The target is a DUF86 domain-containing protein from Chloroflexota.

Target sequence: MSNEFLDYVEDILDAMEKAEILLDGVTFDELVNDFRINFAVFRALEIVGEATKRLPMTLRDQYPDVPWKEMAGMRDRIIHGYDVVEYKIVWDTIKRRIPIVRPHIQQILEDYEGA

Starting nanobody, numbered sequentially along the chain: QVQLQESGGGLVQAGGSLRLSCAASGSGFTINIMGWYRQAPGKEREFVAGILRAGGATYADSVKGRFTISRDNAKNTVYLQMNSLKPEDTAVYYCAVLARDDDDDDGENSVHKLYWGQGTQVTVSS

Computed backbone of the complex, before any changes:
């Protein structure tokens, strides 16, 4: 396949996996208080957003169960507002939403590699 | 709003099996992803398994090979077959769905929401 957008799909998957790894065994208080963790996590979520914006709409339309709009707007969700609110959004995204969404993203690679 | 009704929890001996089910109901929503989380006493709620409308599934490492998630899209129902149960699987299991309001599907403000069931207790005795 000669679909260059698959590099962005791989970037999304890698960033999601890294975000999950960065919070493995980490408490919410540690996320809030350790800049080595929270800076890395914010960067991973920014990559998810930026790579999502690079994906063609025709691809996004093929996978309607993926929350593309929320992913593309990730930076705006985590940077705005007060620190406590932003960390709760970061925590929920990584601990709750990403684990249930990432299989969808993985399926895109499998669909195109299997063709 | 999406409503979730769980069933199938209970007490079972180590090595045994249980099957959980969760029916999702509501109108005007698309239920994109269904899954299960669990929460043991004194611990945070953790992801167990998730499944897409197209059938792609993923599992937490701690349950891979022992648990199987499946989904009946016509019934909006998700199942978790739990085999080779261990005492450390003891927890309240929560059904979760990622869904969006069909009328909110434009602009930056389109929001998928994660909805939760009330939970069902699974207790695995040694």
């Amino acid at each position: 396949m000669s679909n260059e957008f698959l590099d962005y799909v791989e970037d999304i998957l890698d960033a999601m996996e890294k975000a999950e790894i960065l919070l493995d065994g980490v408490t919410f208080d540690e996320l809030v208080n350790d800049f080595r963790i929270n800076f890395a996590v914010f960067r991973a979520l920014e990559i998810v957003g930026e790579a999502t914006k690079r994906l063609p709409m025709t691809l996004r339309d093929q996978y309607p169960d993926v929350p593309w709009k929320e992913m593309a707007g990730m930076r705006d969700r985590i940077i705005h507002g007060y620190d406590v609110v932003e960390y709760k959004i970061v925590w929920d995204t990584i601990k709750r939403r990403i684990p249930i969404v990432r299989p969808h993203i993985q399926q895109i690679l499998e669909d195109y590699e299997g063709a | 709003q999406v409503q979730l009704q769980e069933s199938g929890g209970g007490l079972v001996q180590a090595g045994g099996s249980l099957r959980l089910s969760c029916a999702a109901s509501g109108s005007g929503f698309t239920i994109n992803i269904m899954g299960w989380y669990r929460q043991a006493p004194g611990k945070e709620r953790e992801f167990v398994a998730g499944i897409l409308r197209a059938g792609g599934a993923t599992y937490a490492d701690s349950v891979k090979g022992r648990f199987t998630i499946s989904r009946d899209n016509a019934k909006n129902t998700v199942y978790l077959q739990m085999n080779s149960l261990k005492p450390e699987d003891t927890a309240v299991y929560y059904c979760a769905v990622l869904a969006r309001d069909d009328d909110d599907d434009d602009g930056e403000n389109s929001v998928h929401k994660l909805y939760w069931g009330q939970g069902t207790q699974v207790t695995v005795s040694s």

All structures and binding changes here were computed, not measured in the lab.

The first mutant was T30K+I33Y, both in CDR1. Thr30 had no steady contact, while Ile33 lay against the target's Ile100 and His104. Predicted binding was much weaker, and the complex could not be modelled reliably. Tyrosine may have been too bulky for the space Ile33 filled, though the lysine could also have contributed.

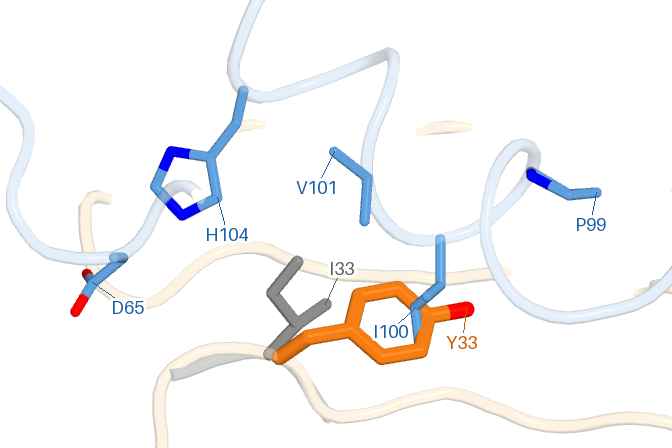
I33Y overlaid on the earlier pose near target Ile100 and His104, with the old side chain gray, the new one orange and target residues blue. Throughout, dashed lines are the polar contacts of just the one model drawn; only those that persist from model to model count as bonds in the text.

A54S+N109D changed a CDR2 and a CDR3 residue, neither in steady contact with the target. The modelled interface improved, making this the current lead. Ser54 now grazed the target's Asp65, and Asp109 still had no partner. A hydroxyl near a carboxylate is plausibly useful, but so faint a contact explained little.

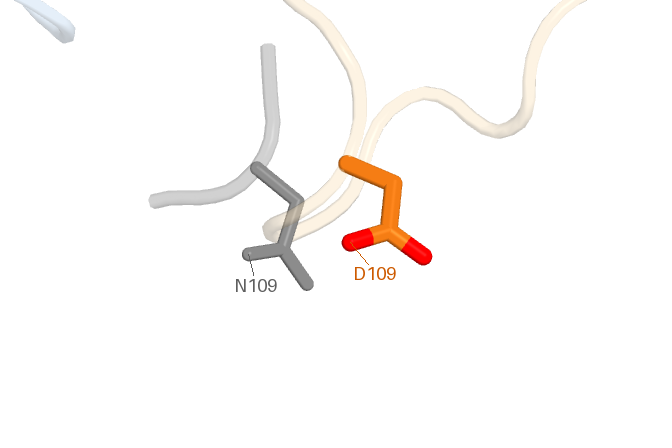
N109D, with no target residue close enough to draw.

N32K+I33W replaced Asn32, which hydrogen-bonded to the target's Asp65, and the hydrophobic Ile33 beside it. This mutant ranked far lower. The nanobody docked differently, with Lys32 forming a salt bridge to target Asp111 and Trp33 meeting target Asp61 and Gln62. As with tyrosine, a large ring at position 33 may not have fitted the original site.

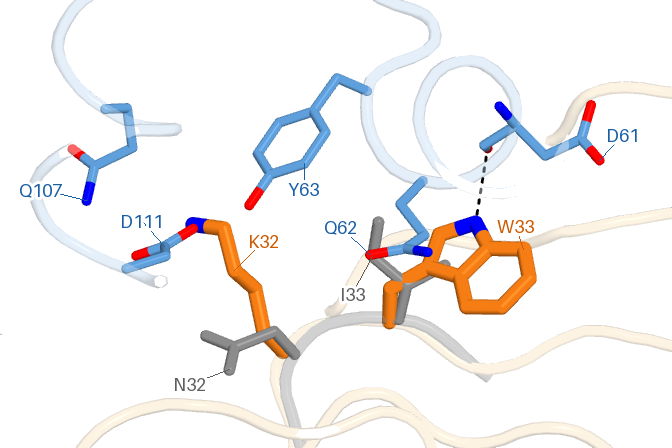
I33W and N32K near target Asp61, Gln62 and Asp111, with the old binder laid onto the new pose.

In G50F+S110I+L114I, Gly50 of CDR2 had brushed the target's His104. In CDR3, Ser110 had skimmed target Lys69 and Glu70, and Leu114 had rested on target Arg96. Predicted binding was sharply reduced, with no trustworthy pose. Crowding from a ring in place of glycine was one possible cause, and the β-branched isoleucines reshaping CDR3 were another.

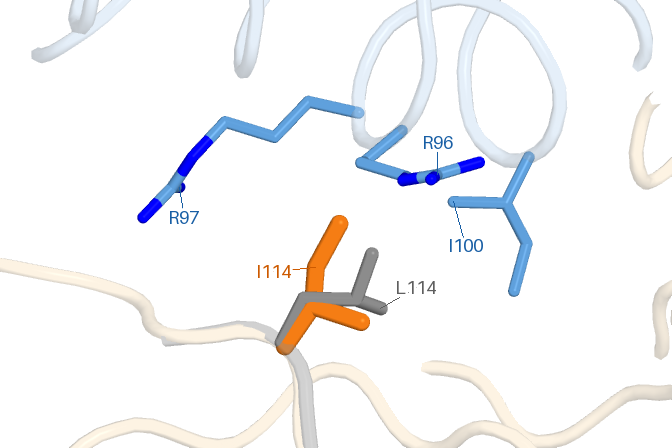
L114I overlaid on the earlier pose beside target Arg96, Arg97 and Ile100.

L98F+H112E altered two CDR3 residues. Leu98 had touched the target's Pro67, while His112 had contacted target Pro67 and hydrogen-bonded with Glu70 and Arg97. Predicted binding was stronger, and this became the current lead. In a shifted pose, Phe98 lay against target Arg96 and Arg97, and Glu112 formed a salt bridge with Arg97, despite sitting near the like-charged Glu70. Arginine pairs well with both aromatic rings and carboxylates, so either substitution, or both, could have helped.

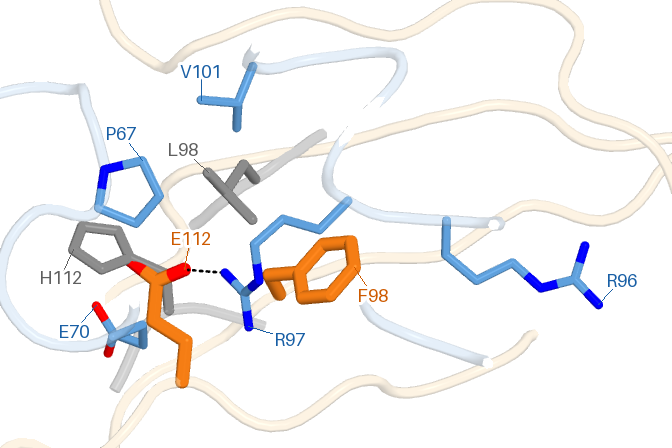
H112E and L98F among target Pro67, Glu70, Arg96 and Arg97.

Next came L52G+R100F. Leu52 in CDR2 had pressed against the target's Asp65 and His104, and the nanobody's Arg100 in CDR3 had made a salt bridge to target Glu70. The modelled interface deteriorated. Gly52 only grazed Asp65, and Phe100 found no steady partner. New backbone hydrogen bonds from CDR2 to Asp65 apparently did not make up for the lost packing and charge pair.

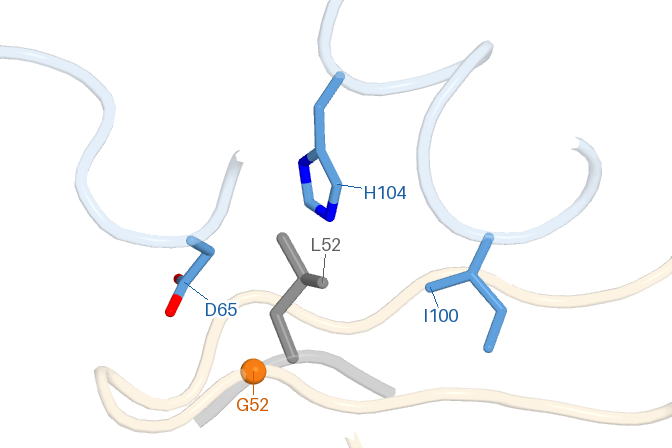
L52G beside target Asp65, Ile100 and His104.

I51V+F98I shortened Ile51 in CDR2, which only brushed the target's Ile100, and removed the ring lying against target Arg96 and Arg97. Predicted binding fell steeply, and no dependable pose emerged. Losing the flat aromatic face seemed the likelier cause, although Val51 might have disturbed the nanobody's own packing.

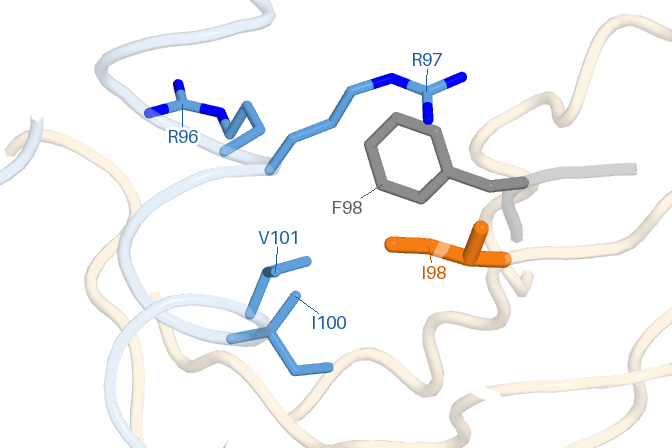
F98I next to target Arg96 and Arg97.

G50F+L52Y+T58I lay entirely in CDR2. Gly50 had been just within reach of the target's Ile100, and Leu52 had contacted target Asp65 and His104. Thr58 had nestled against target Ile100 and Pro103, hydrogen-bonding to the Ile100 backbone and to His104. The mutant ranked much lower and could not be placed with confidence. Isoleucine lacks threonine's hydroxyl, and the added rings may have overfilled the space beside the target helix.

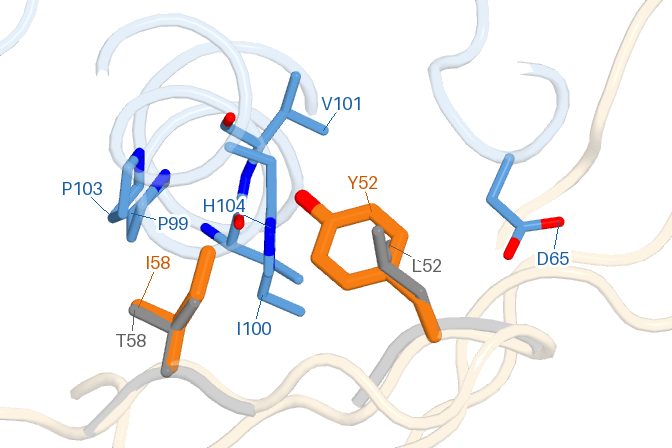
T58I and L52Y overlaid on the earlier pose near target Asp65, Ile100, Pro103 and His104.

F98H+D105E+G107A again changed Phe98, the partner of target Arg96 and Arg97, along with two CDR3 residues that skimmed target Lys69. Predicted binding was reduced. His98 kept Arg97 but lost Arg96, Glu105 made a backbone hydrogen bond with Lys69, and Ala107 stayed peripheral. The smaller, more polar ring probably covered the arginines less well.

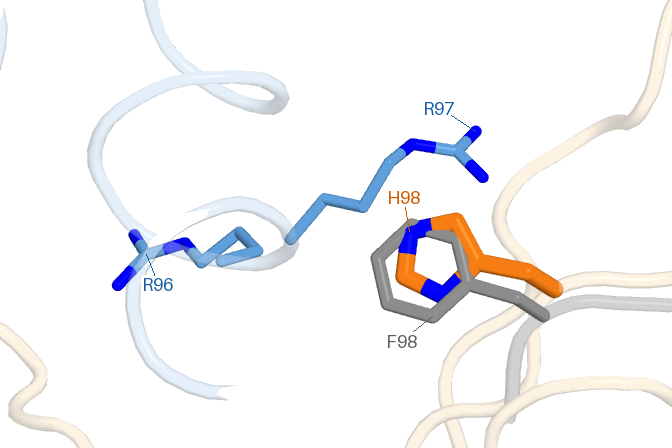
F98H against target Arg96 and Arg97.

With N32K+T58S+E108D, the residues replaced were Asn32, bonded to the target's Asp65 backbone, Thr58, bonded to target Ile100 and His104, and Glu108 of CDR3, near the like-charged target Asp76. Predicted binding improved, and this mutant took over as the current lead. Ser58 kept threonine's contacts, while Lys32 and Asp108 had no steady ones. The shorter acid may have eased repulsion from Asp76, though its effect was not isolated. Lysine's acceptance here also pointed to Trp33 as the earlier problem in N32K+I33W.

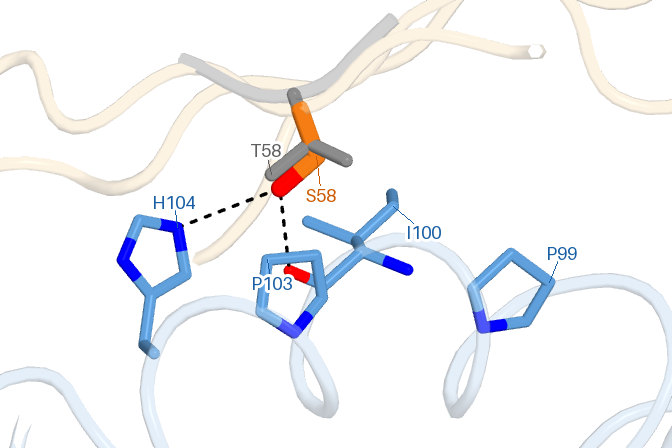
T58S beside target Ile100, Pro103 and His104.

I33L+F98I+E112P changed Ile33, which leaned on the target's Ile100, together with Phe98 and Glu112, both in contact with target Arg97. The modelled interface deteriorated badly, leaving no credible pose. Proline cannot form a salt bridge and restricts the backbone, so with the ring also gone, the hold on Arg97 was probably lost. Leu33 could not be judged separately.

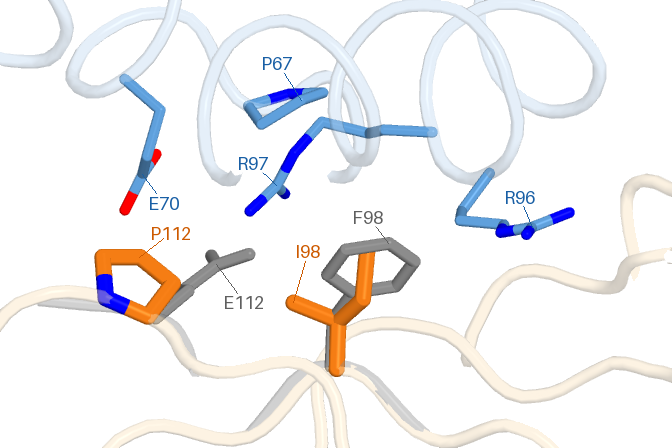
E112P and F98I overlaid on the earlier pose near target Glu70, Arg96 and Arg97.

A57Y+F98Q enlarged Ala57 in CDR2, at the edge of the target's His104, and put an amide in place of the ring against target Arg96 and Arg97. Much weaker binding was predicted, again without a reliable pose. Glutamine was likely a poor substitute for a broad hydrophobic surface, but Tyr57 may also have interfered.

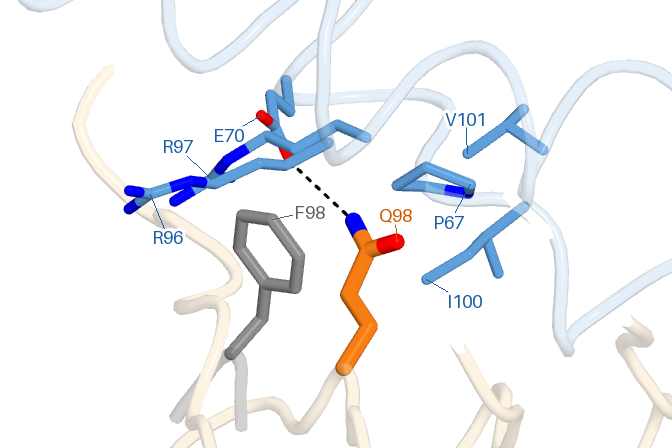
F98Q near target Arg96 and Arg97.

S54G+G56D+F98L removed Ser54, by now hydrogen-bonded to the target's Asp65, replaced Gly56 near target His104, and returned Phe98 from its arginine-stacking ring to leucine. It ranked far below the current lead. The pose shifted: Gly54 lost contact, Asp56 met target Gln107, and Leu98 went back to target Pro67. The nanobody's Ser58 also lost its bond to the target's Ile100 backbone. Weakening CDR2 and CDR3 contacts together probably explained the size of the drop.

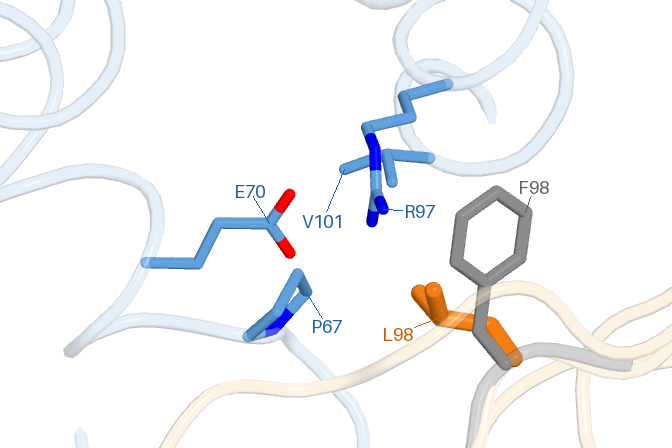
F98L near target Pro67 and Arg97, with the old binder laid onto the new pose.

T30S+A57T involved Thr30, which had no steady contact, and Ala57, which grazed the target's His104. Predicted binding was essentially unchanged, so the current lead stayed. Ser30 and Thr57 were just as peripheral as their predecessors, suggesting that these positions tolerated small changes.

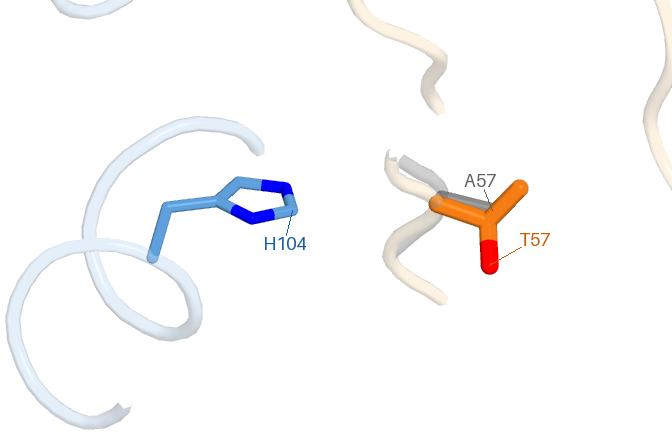
A57T beside target His104.

S54H+S58G+E112D changed Ser54 at the target's Asp65, Ser58 at target Ile100, Pro103 and His104, and Glu112 at target Glu70 and Arg97. Predicted binding was greatly reduced. His54 still hydrogen-bonded to Asp65, and Asp112 kept the Arg97 salt bridge but lost its packing. Gly58 made no hydrogen bonds and only brushed Pro103. That missing hydroxyl was the most evident loss, though the shorter acid may have added to it.

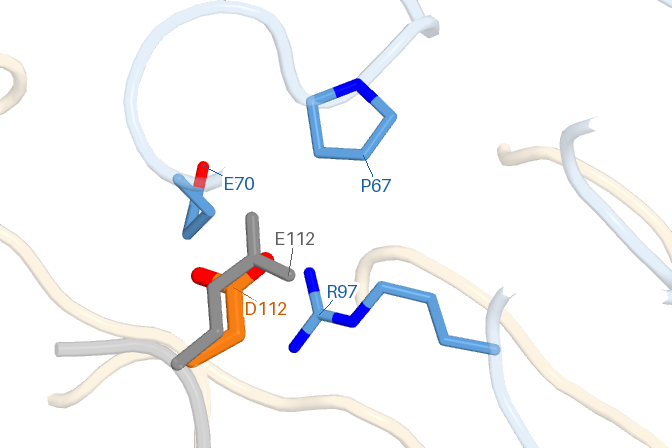
E112D among target Pro67, Glu70 and Arg97.

The best design overall carried N32K+A54S+T58S+L98F+E108D+N109D+H112E. It ranked far higher than the start, with a confidently modelled interface.

Final sequence: QVQLQESGGGLVQAGGSLRLSCAASGSGFTIKIMGWYRQAPGKEREFVAGILRSGGASYADSVKGRFTISRDNAKNTVYLQMNSLKPEDTAVYYCAVFARDDDDDDGDDSVEKLYWGQGTQVTVSS

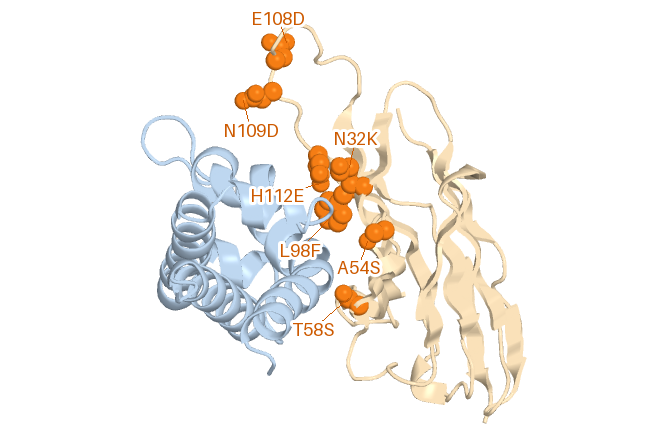
The final complex, with the target pale blue, the binder pale orange and side chains that differ from the start as orange spheres.

Because substitutions always came in groups, individual preferences remained inferences. The predictions favored a binder that gripped the target's helical stretch from Arg96 to His104. At the arginine end, that meant Phe98 against target Arg96 and Arg97, with Glu112 pairing with Arg97. The nanobody's Leu114 and framework Tyr37, Arg45 and Trp116 also engaged Arg96. Further along, the binder's Ile33 and Phe47 supplied hydrophobic cover for target Ile100, and a small hydroxyl side chain at position 58 bonded to the Ile100 backbone and His104. The target's loop residue Asp65 was met by hydrogen bonds from Ser54 and packing from Leu52.

The predictions disfavored mutants that put large aromatics at binder positions 33 or 50, replaced Phe98, placed proline at 112, or stripped the side chains from 52, 54 or 58.